# Editing a nanobody against a Streptomyces protein

Our target is a bacterial transcriptional activator domain-containing protein from Streptomyces.

Target sequence: MAAVGAALAHYRGPFAQGGGYLWADTVREHLGMKATDAALRLARQAEQVEASPRERDAVLTLLEHLGAIHPDHERLAQHAIRLYQACGRNDAARHTYTRLARHLSDLGLEPEPATQALNTPRTRQTR

Starting nanobody: QVQLQESGGGLVQAGGSLRLSCAASGNTYGLIIMGWYRQAPGKEREFVAAIRWSGSTQYADSVKGRFTISRDNAKNTVYLQMNSLKPEDTAVYYCASGSGGYWGQGTQVTVSS

Computed backbone of the complex, before any changes:
């Protein structure tokens, strides 16, 4: 957890600037792939009933960061929504869904059915 | 950075077909969703079609049944097959990413009656 968190703190997205060292761009891309894959694995672990509140909060912080970088990444959003619901943070879960759906709508898309199933005033899945 | 380059535009008679290509280069890691948009003179840019990495697609109502979007992930290329073209399809067609704000330079499609 801590070692992954430290490595992920250096990730800033696919790349915001032009002109730079080519090897640095390649390293950032590789770290971004590993960071996203690691976050998805940590999210699945944090969704387990045994996960502590501290572990869930740490993973949510990571998912929020990665979701800002990849606003069209539905799986990251799905995990964040489920974790918010598991923590009883239903307003945050709905805000996460709404932000994703708005981004997709600007692209002419609807969320996939699995994502839509998480958007609900219903609390069934958070139990 | 990601660079998107469209090709395949041109002049075609109504009822004809064109196939547009969008080649992506650079750091293509974040290209989860790719799409085609178009802008006719004096009009706002409008959605045409999009495809997810998973292969699932969505289309604007105006092109359903006539246009097909596809992608070749090994080539980092997205295609738009346009059949049964109408003069109303005349526009500059742009390829765009679902994140990162990357856009191609556009390719002109002109459909004559």
């Amino acid at each position: 957890m801590a070692a992954v968190g430290a490595a992920l703190a250096h990730y800033r997205g696919p790349f915001a600037q032009g002109g730079g060292y080519l090897w640095a761009d390649t390293v950032r891309e590789h770290l971004g792939m590993k960071a996203t894959d690691a976050a998805l694995r940590l999210a699945r672990q944090a969704e387990q009933v045994e996960a502590s509140p501290r572990e869930r909060d740490a993973v949510l912080t990571l998912l929020e960061h990665l979701g800002a970088i990849h606003p069209d990444h539905e799986r990251l959003a799905q995990h964040a929504i489920r974790l918010y619901q598991a923590c009883g943070r239903n307003d945050a879960a709905r805000h996460t869904y709404t932000r994703l759906a708005r981004h997709l709508s600007d692209l002419g898309l609807e969320p996939e059915p699995a994502t839509q199933a998480l958007n609900t005033p219903r609390t069934r899945q958070t139990r | 950075q990601v660079q998107l380059q469209e090709s395949g535009g041109g002049l075609v008679q109504a009822g004809g077909s064109l196939r547009l290509s969008c080649a992506a280069s650079g750091n293509t890691y974040g290209l989860i969703i790719m799409g085609w948009y178009r802008q006719a003179p004096g009009k706002e840019r409008e959605f045409v079609a999009a495809i997810r990495w998973s292969g699932s697609t969505q289309y604007a109502d105006s092109v359903k049944g006539r246009f097909t979007i596809s992608r070749d992930n090994a080539k980092n290329t997205v295609y738009l097959q346009m059949n049964s073209l109408k003069p109303e399809d005349t526009a500059v067609y742009y390829c765009a990413s679902g994140s990162g704000g990357y856009w191609g330079q556009g390719t002109q499609v002109t459909v004559s009656s």

Every structure and binding effect here is predicted by computer, with nothing measured at the bench.

## The CDR2 and CDR1 loops

We begin in the binder's CDR2 with Ser54 to Gly, numbering sequentially along each chain. The serine only grazes the target's Glu112. Predicted affinity is essentially unchanged, so we keep the starting design as the parent. Glycine makes no lasting contact, and binder Tyr29 loses touch with target Glu29, apparently at little cost.

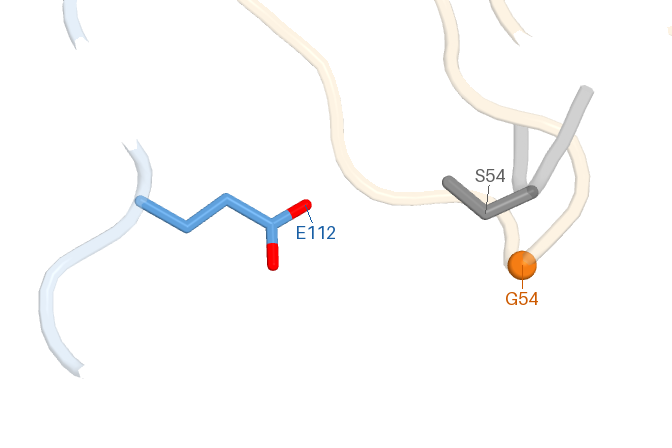
Ser54 to Gly beside target Glu112, with the old side chain in gray, the new in orange and target residues in blue. These views use one predicted model apiece and draw its polar contacts as dashes; the text counts only contacts that most of the models share.

Now take Tyr29 to Leu in CDR1 with Arg52 to Thr in CDR2. The tyrosine lies against target Glu29, Gly32 and Met33, while the arginine forms salt bridges with target Glu74 and Glu112. The modelled interaction gets far weaker. This mutant cannot be placed reliably, and the lost ring, the lost charge or both could be responsible.

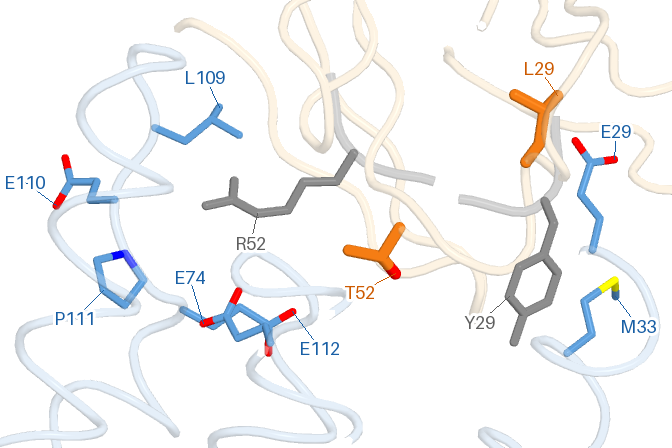
Tyr29 to Leu and Arg52 to Thr, with target Glu29, Met33, Glu74 and Glu112.

What about Gly30 to Ser, at a CDR1 position with no stable hold on the target? Predicted affinity increases, and this mutant becomes the parent. Serine makes no stable contact either, so its contacts don't explain the gain. Being less flexible than glycine, it may steady the loop.

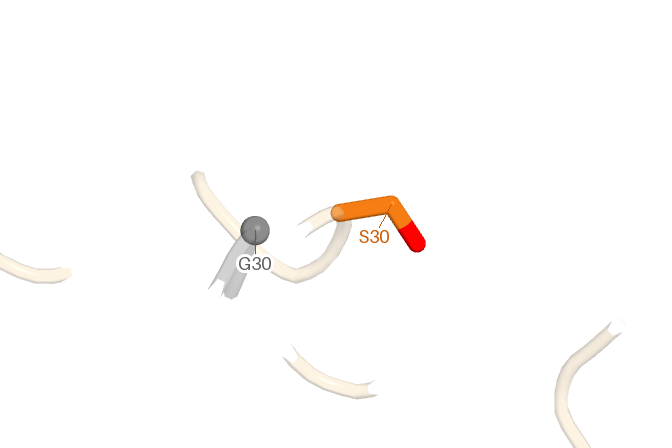
Gly30 to Ser, with no target residue near enough to draw.

## CDR3 and the other contact loops

The next mutant combines Thr28 to Val in CDR1, Gln58 to Ala in CDR2, and Ser97 to Lys and Ser99 to Tyr in CDR3. Thr28 has no regular partner, Gln58 rests on target Leu109 and hydrogen-bonds to the Glu110 backbone, and both serines merely brush the target. Predicted affinity decreases sharply. No dependable arrangement emerges, perhaps because the glutamine's bond is gone or CDR3 is crowded.

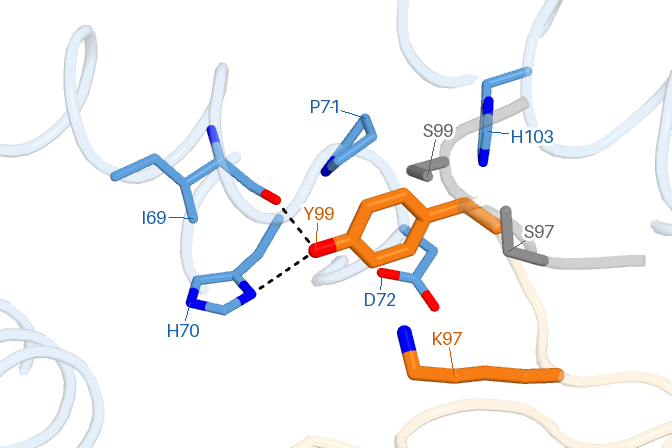
Ser99 to Tyr and Ser97 to Lys, with target Ile69 through Asp72 and His103.

In CDR1, we pair Asn27 to Asp with Tyr29 to Phe. In this parent, Asn27 has no persistent contact, and Tyr29 touches target Glu29, Met33 and His70. The modelled interaction gets much weaker, leaving the binder's placement uncertain. The added negative charge may suit this acidic surface poorly, though we can't separate that from losing the hydroxyl.

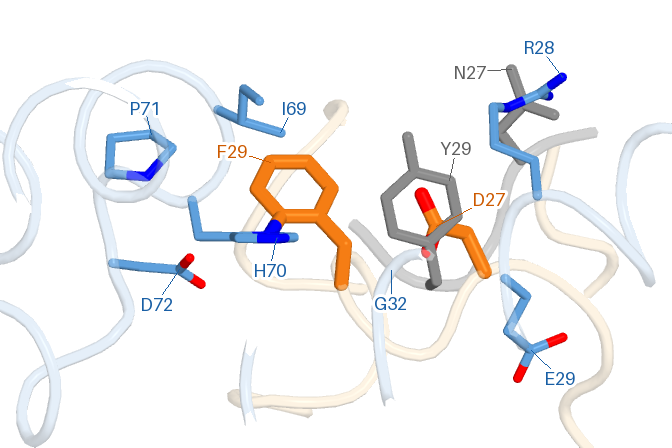
Asn27 to Asp and Tyr29 to Phe, with target Arg28, Glu29, His70 and Asp72.

Gln58 to Glu comes alone, changing the binder amide that lies on target Leu109 and bonds to the Glu110 backbone. We see a large decrease in predicted affinity and no trustworthy pose. Glutamate has nearly the same shape, so the likely trouble is chemical: it cannot donate a hydrogen bond, and it brings negative charge toward the target's glutamates.

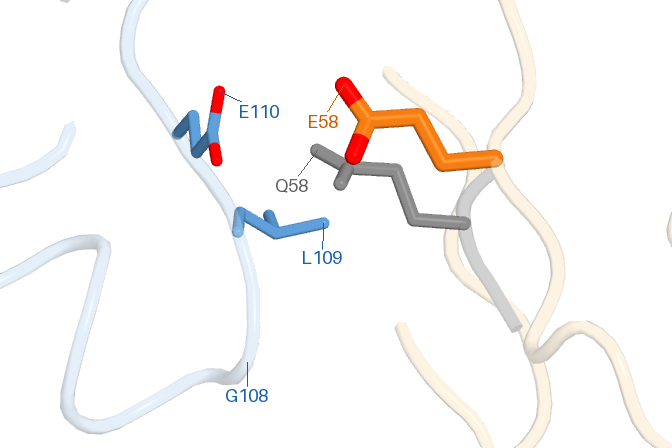
Gln58 to Glu, with target Gly108, Leu109 and Glu110.

Nearby in CDR2, Ser56 to Leu replaces a residue that hydrogen-bonds to target Glu112. The modelled interaction gets weaker. Leucine leans against that glutamate instead, which in this parent probably fails to repay the lost bond.

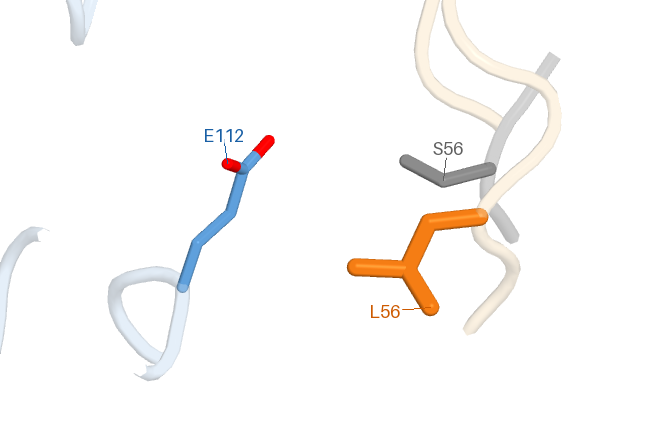
Ser56 to Leu beside target Glu112.

Now all three loops change: Tyr29 to Ala, Ile33 to Val, Arg52 to Ile and Ser99 to Arg. On the target, the tyrosine meets Glu29, Met33 and His70, and the isoleucine meets Asp72 and Leu109. The arginine pairs with Glu74 and Glu112, while the serine skims Pro71, Asp72 and His103. Predicted affinity decreases steeply, and no clear binding mode remains. Trimming several contacting side chains is a plausible cause, but no edit can be singled out.

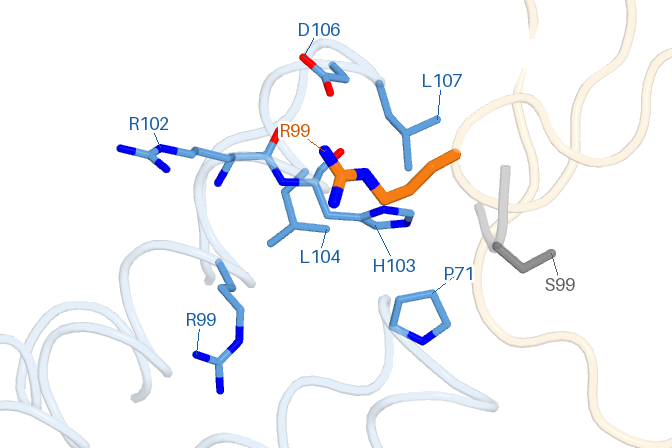
Ser99 to Arg, overlaid on the parent's pose, with target Pro71, His103, Asp106 and Leu107.

Consider Thr28 to Val with Gly98 to Phe. The threonine has no steady partner, while the CDR3 glycine hydrogen-bonds through its backbone to target His103. Here the modelled interaction gets far weaker, without a reliable structure to inspect. A ring may not fit where glycine sits, although the valine could contribute.

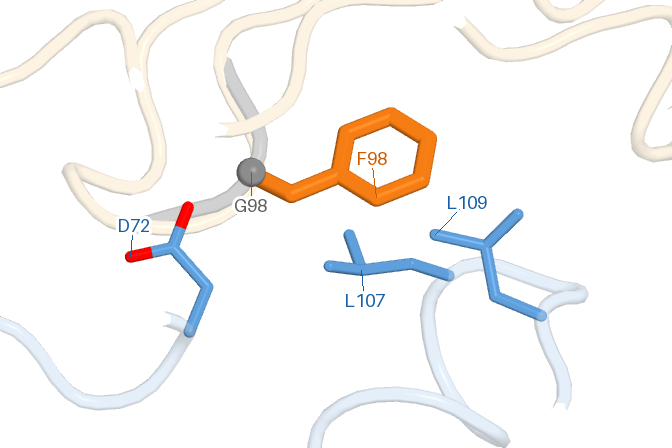
Gly98 to Phe, overlaid on the parent's pose, with target Asp72, Leu107 and Leu109.

## Around the target's Asp72 and His73

Ile32 to Tyr in CDR1 arrives with Ser99 to Ala. The isoleucine sits against target Asp72 and His73, and the serine lightly touches Pro71, Asp72 and His103. The modelled interaction gets stronger, and we carry both edits forward. Tyrosine keeps the same partners, while alanine settles onto Pro71. Either the broad ring or the methyl group's nonpolar fit against proline could account for the gain.

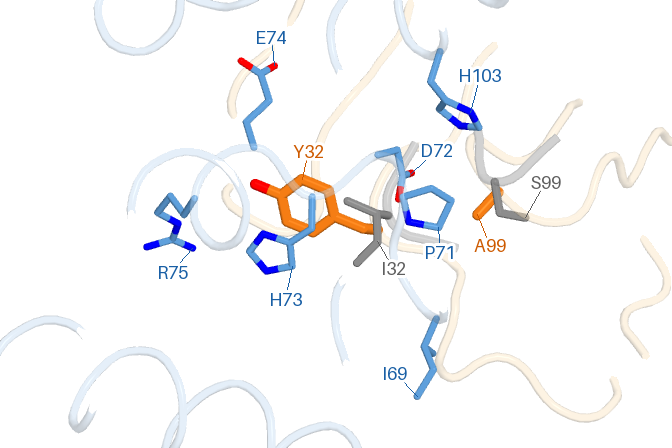
Ile32 to Tyr and Ser99 to Ala, with target Pro71 through Arg75 and His103.

From there we try Tyr32 to His with Ile33 to Asn. Both old residues touch target Asp72, with tyrosine also reaching His73 and isoleucine Leu109. Predicted affinity decreases. The histidine hydrogen-bonds to target His70 and Asp72, and the asparagine to the Asp72 backbone, but the binder shifts. As CDR1 gains contacts, binder Phe47, Gly98 and Ala99 let go of target Leu109, His103 and Pro71, respectively. The new bonds seem not to cover those losses.

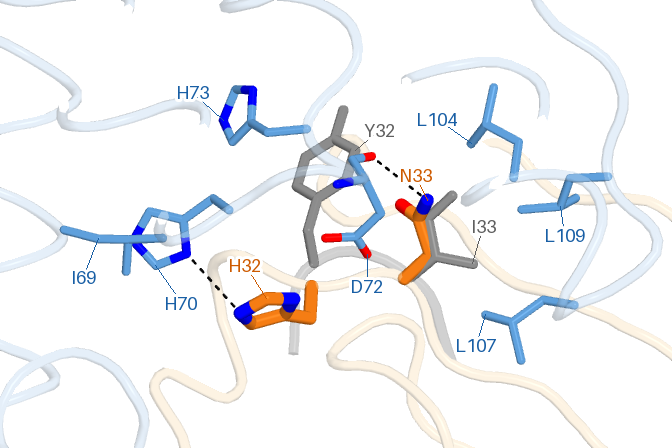
Tyr32 to His and Ile33 to Asn, with target His70, Asp72, His73 and Leu109.

## From the target's Met33 across to Glu112

Next come Tyr29 to His, Arg52 to Ser, Trp53 to Arg and Ser56 to Phe. The tyrosine currently touches target Glu29, Ile69 and His70. In CDR2, Arg52 bridges to target Glu74 and Glu112, Ser56 bonds to Glu112, and Trp53 has no lasting contact.

Predicted affinity increases, giving us a new parent. His29 rests on target Met33, Ser52 just grazes Glu112, Arg53 finds no steady partner, and Phe56 covers Glu112 and Pro113. Binder Tyr32 also reaches target Glu74 and Arg75, and Ala99 reaches Asp72. This wider packing may outweigh the lost salt bridges, but the credit belongs to the edits as a group.

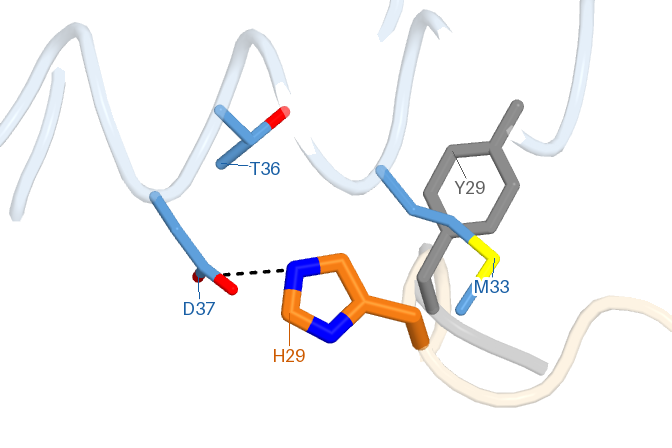
Tyr29 to His, with the earlier binder overlaid on the new pose, near target Met33, Thr36 and Asp37.

What happens with His29 to Tyr, reversing the edit that faces target Met33? The modelled interaction stays about level, and the parent keeps histidine. Tyrosine lies on the same methionine, suggesting that either ring serves and that the previous gain owes more to the CDR2 edits.

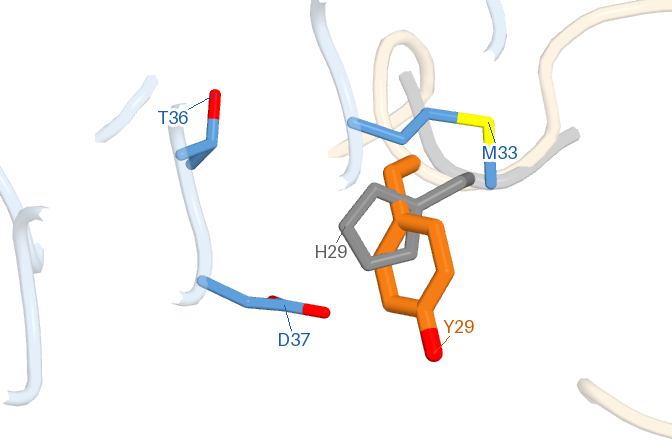
His29 to Tyr, with target Met33, Thr36 and Asp37.

Now Tyr32 to His comes by itself, replacing a ring that spans target Asp72 through Arg75. The modelled interaction gets weaker. Histidine retains only the His73 contact, so the tyrosine's greater reach probably matters.

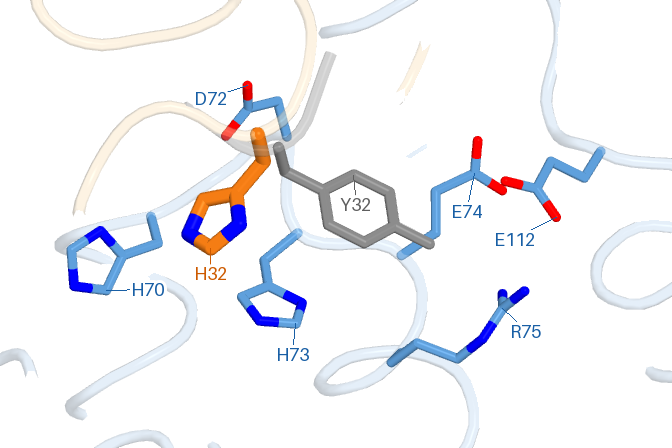
Tyr32 to His, with target His70 and Asp72 through Arg75.

Another mutant joins Phe56 to Asn with Gly98 to Glu. The phenylalanine lies over target Glu112 and Pro113, and the glycine's backbone bonds to His103. Predicted affinity decreases greatly, and the geometry becomes uncertain. Removing the ring may hurt, as may forcing an acidic side chain toward target Asp72.

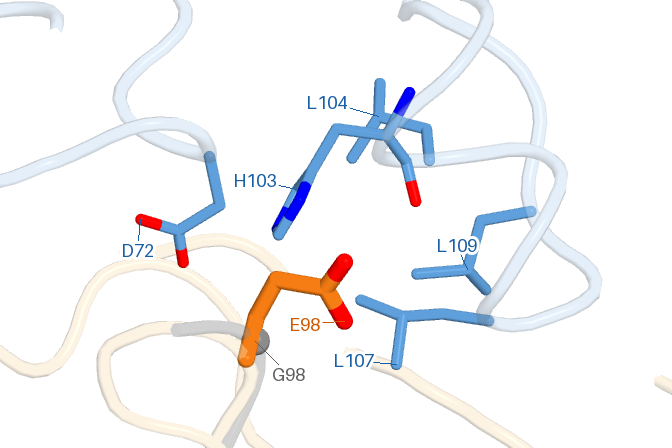
Gly98 to Glu, overlaid on the parent's pose, with target Asp72, His103 and Leu107.

Take Tyr32 to Thr with Gln58 to Asn. The tyrosine covers target Asp72 through Arg75, and the glutamine holds Leu109 and the Glu110 backbone. The result is a far weaker modelled interaction, with no convincing placement. Both replacements are shorter, so either may fall short of its partners.

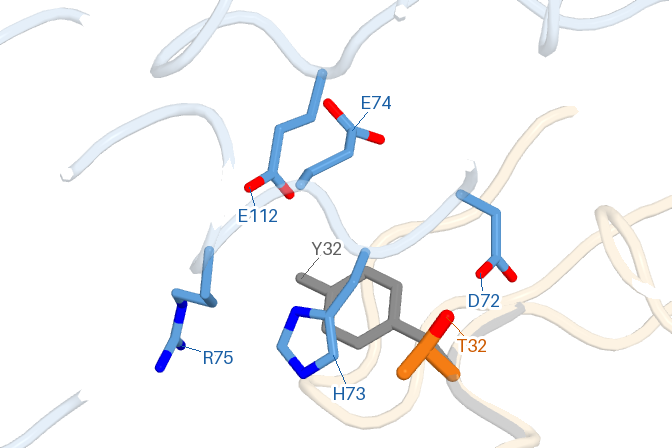
Tyr32 to Thr, overlaid on the parent's pose, with target Asp72 through Arg75 and Glu112.

## The whole interface

Our best design carries Tyr29 to His, Gly30 to Ser, Ile32 to Tyr, Arg52 to Ser, Trp53 to Arg, Ser56 to Phe and Ser99 to Ala. Its predicted affinity is far above the starting design's, and its interface is modelled with confidence.

Final sequence: QVQLQESGGGLVQAGGSLRLSCAASGNTHSLYIMGWYRQAPGKEREFVAAISRSGFTQYADSVKGRFTISRDNAKNTVYLQMNSLKPEDTAVYYCASGAGGYWGQGTQVTVSS

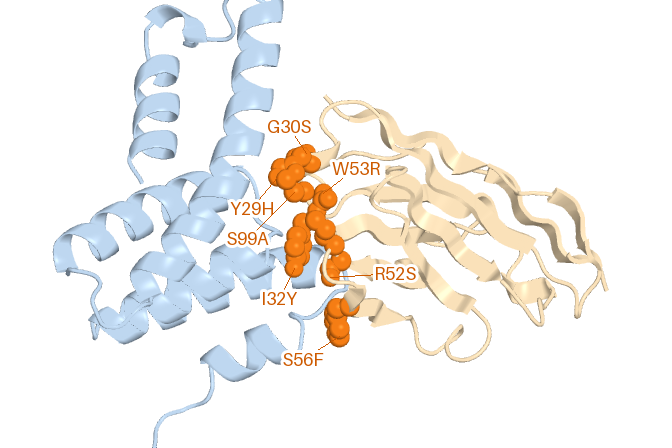
The final complex, with the target in pale blue, the binder in pale orange and side chains that differ from the start as orange spheres.

So what does this target want? The predictions favor a large ring at binder position 32, spread across target Asp72 through Arg75. They also favor glutamine at binder position 58, a neutral amide long enough to reach the target's Glu110 backbone. Binder Ile33, Phe47 and Ala50 give target Leu109 nonpolar surroundings, and binder Tyr37 bonds to the target's Leu107 backbone, though none of these is tested alone.

In CDR3, the predictions favor small residues: Gly98 by target His103, and Ala99 on target Pro71. Elsewhere in the binder, they favor serine at 30 and accept histidine or tyrosine at 29. Phenylalanine at 56 does well alongside Ser52 and Arg53, a setting in which the original salt bridges are dispensable.

The predictions argue against an acid at binder position 58, a smaller replacement for Tyr32 and, on the evidence of combined edits only, bulky or charged side chains at 97 through 99. They also caution against adding hydrogen bonds in one loop at the price of contacts across the rest of the interface.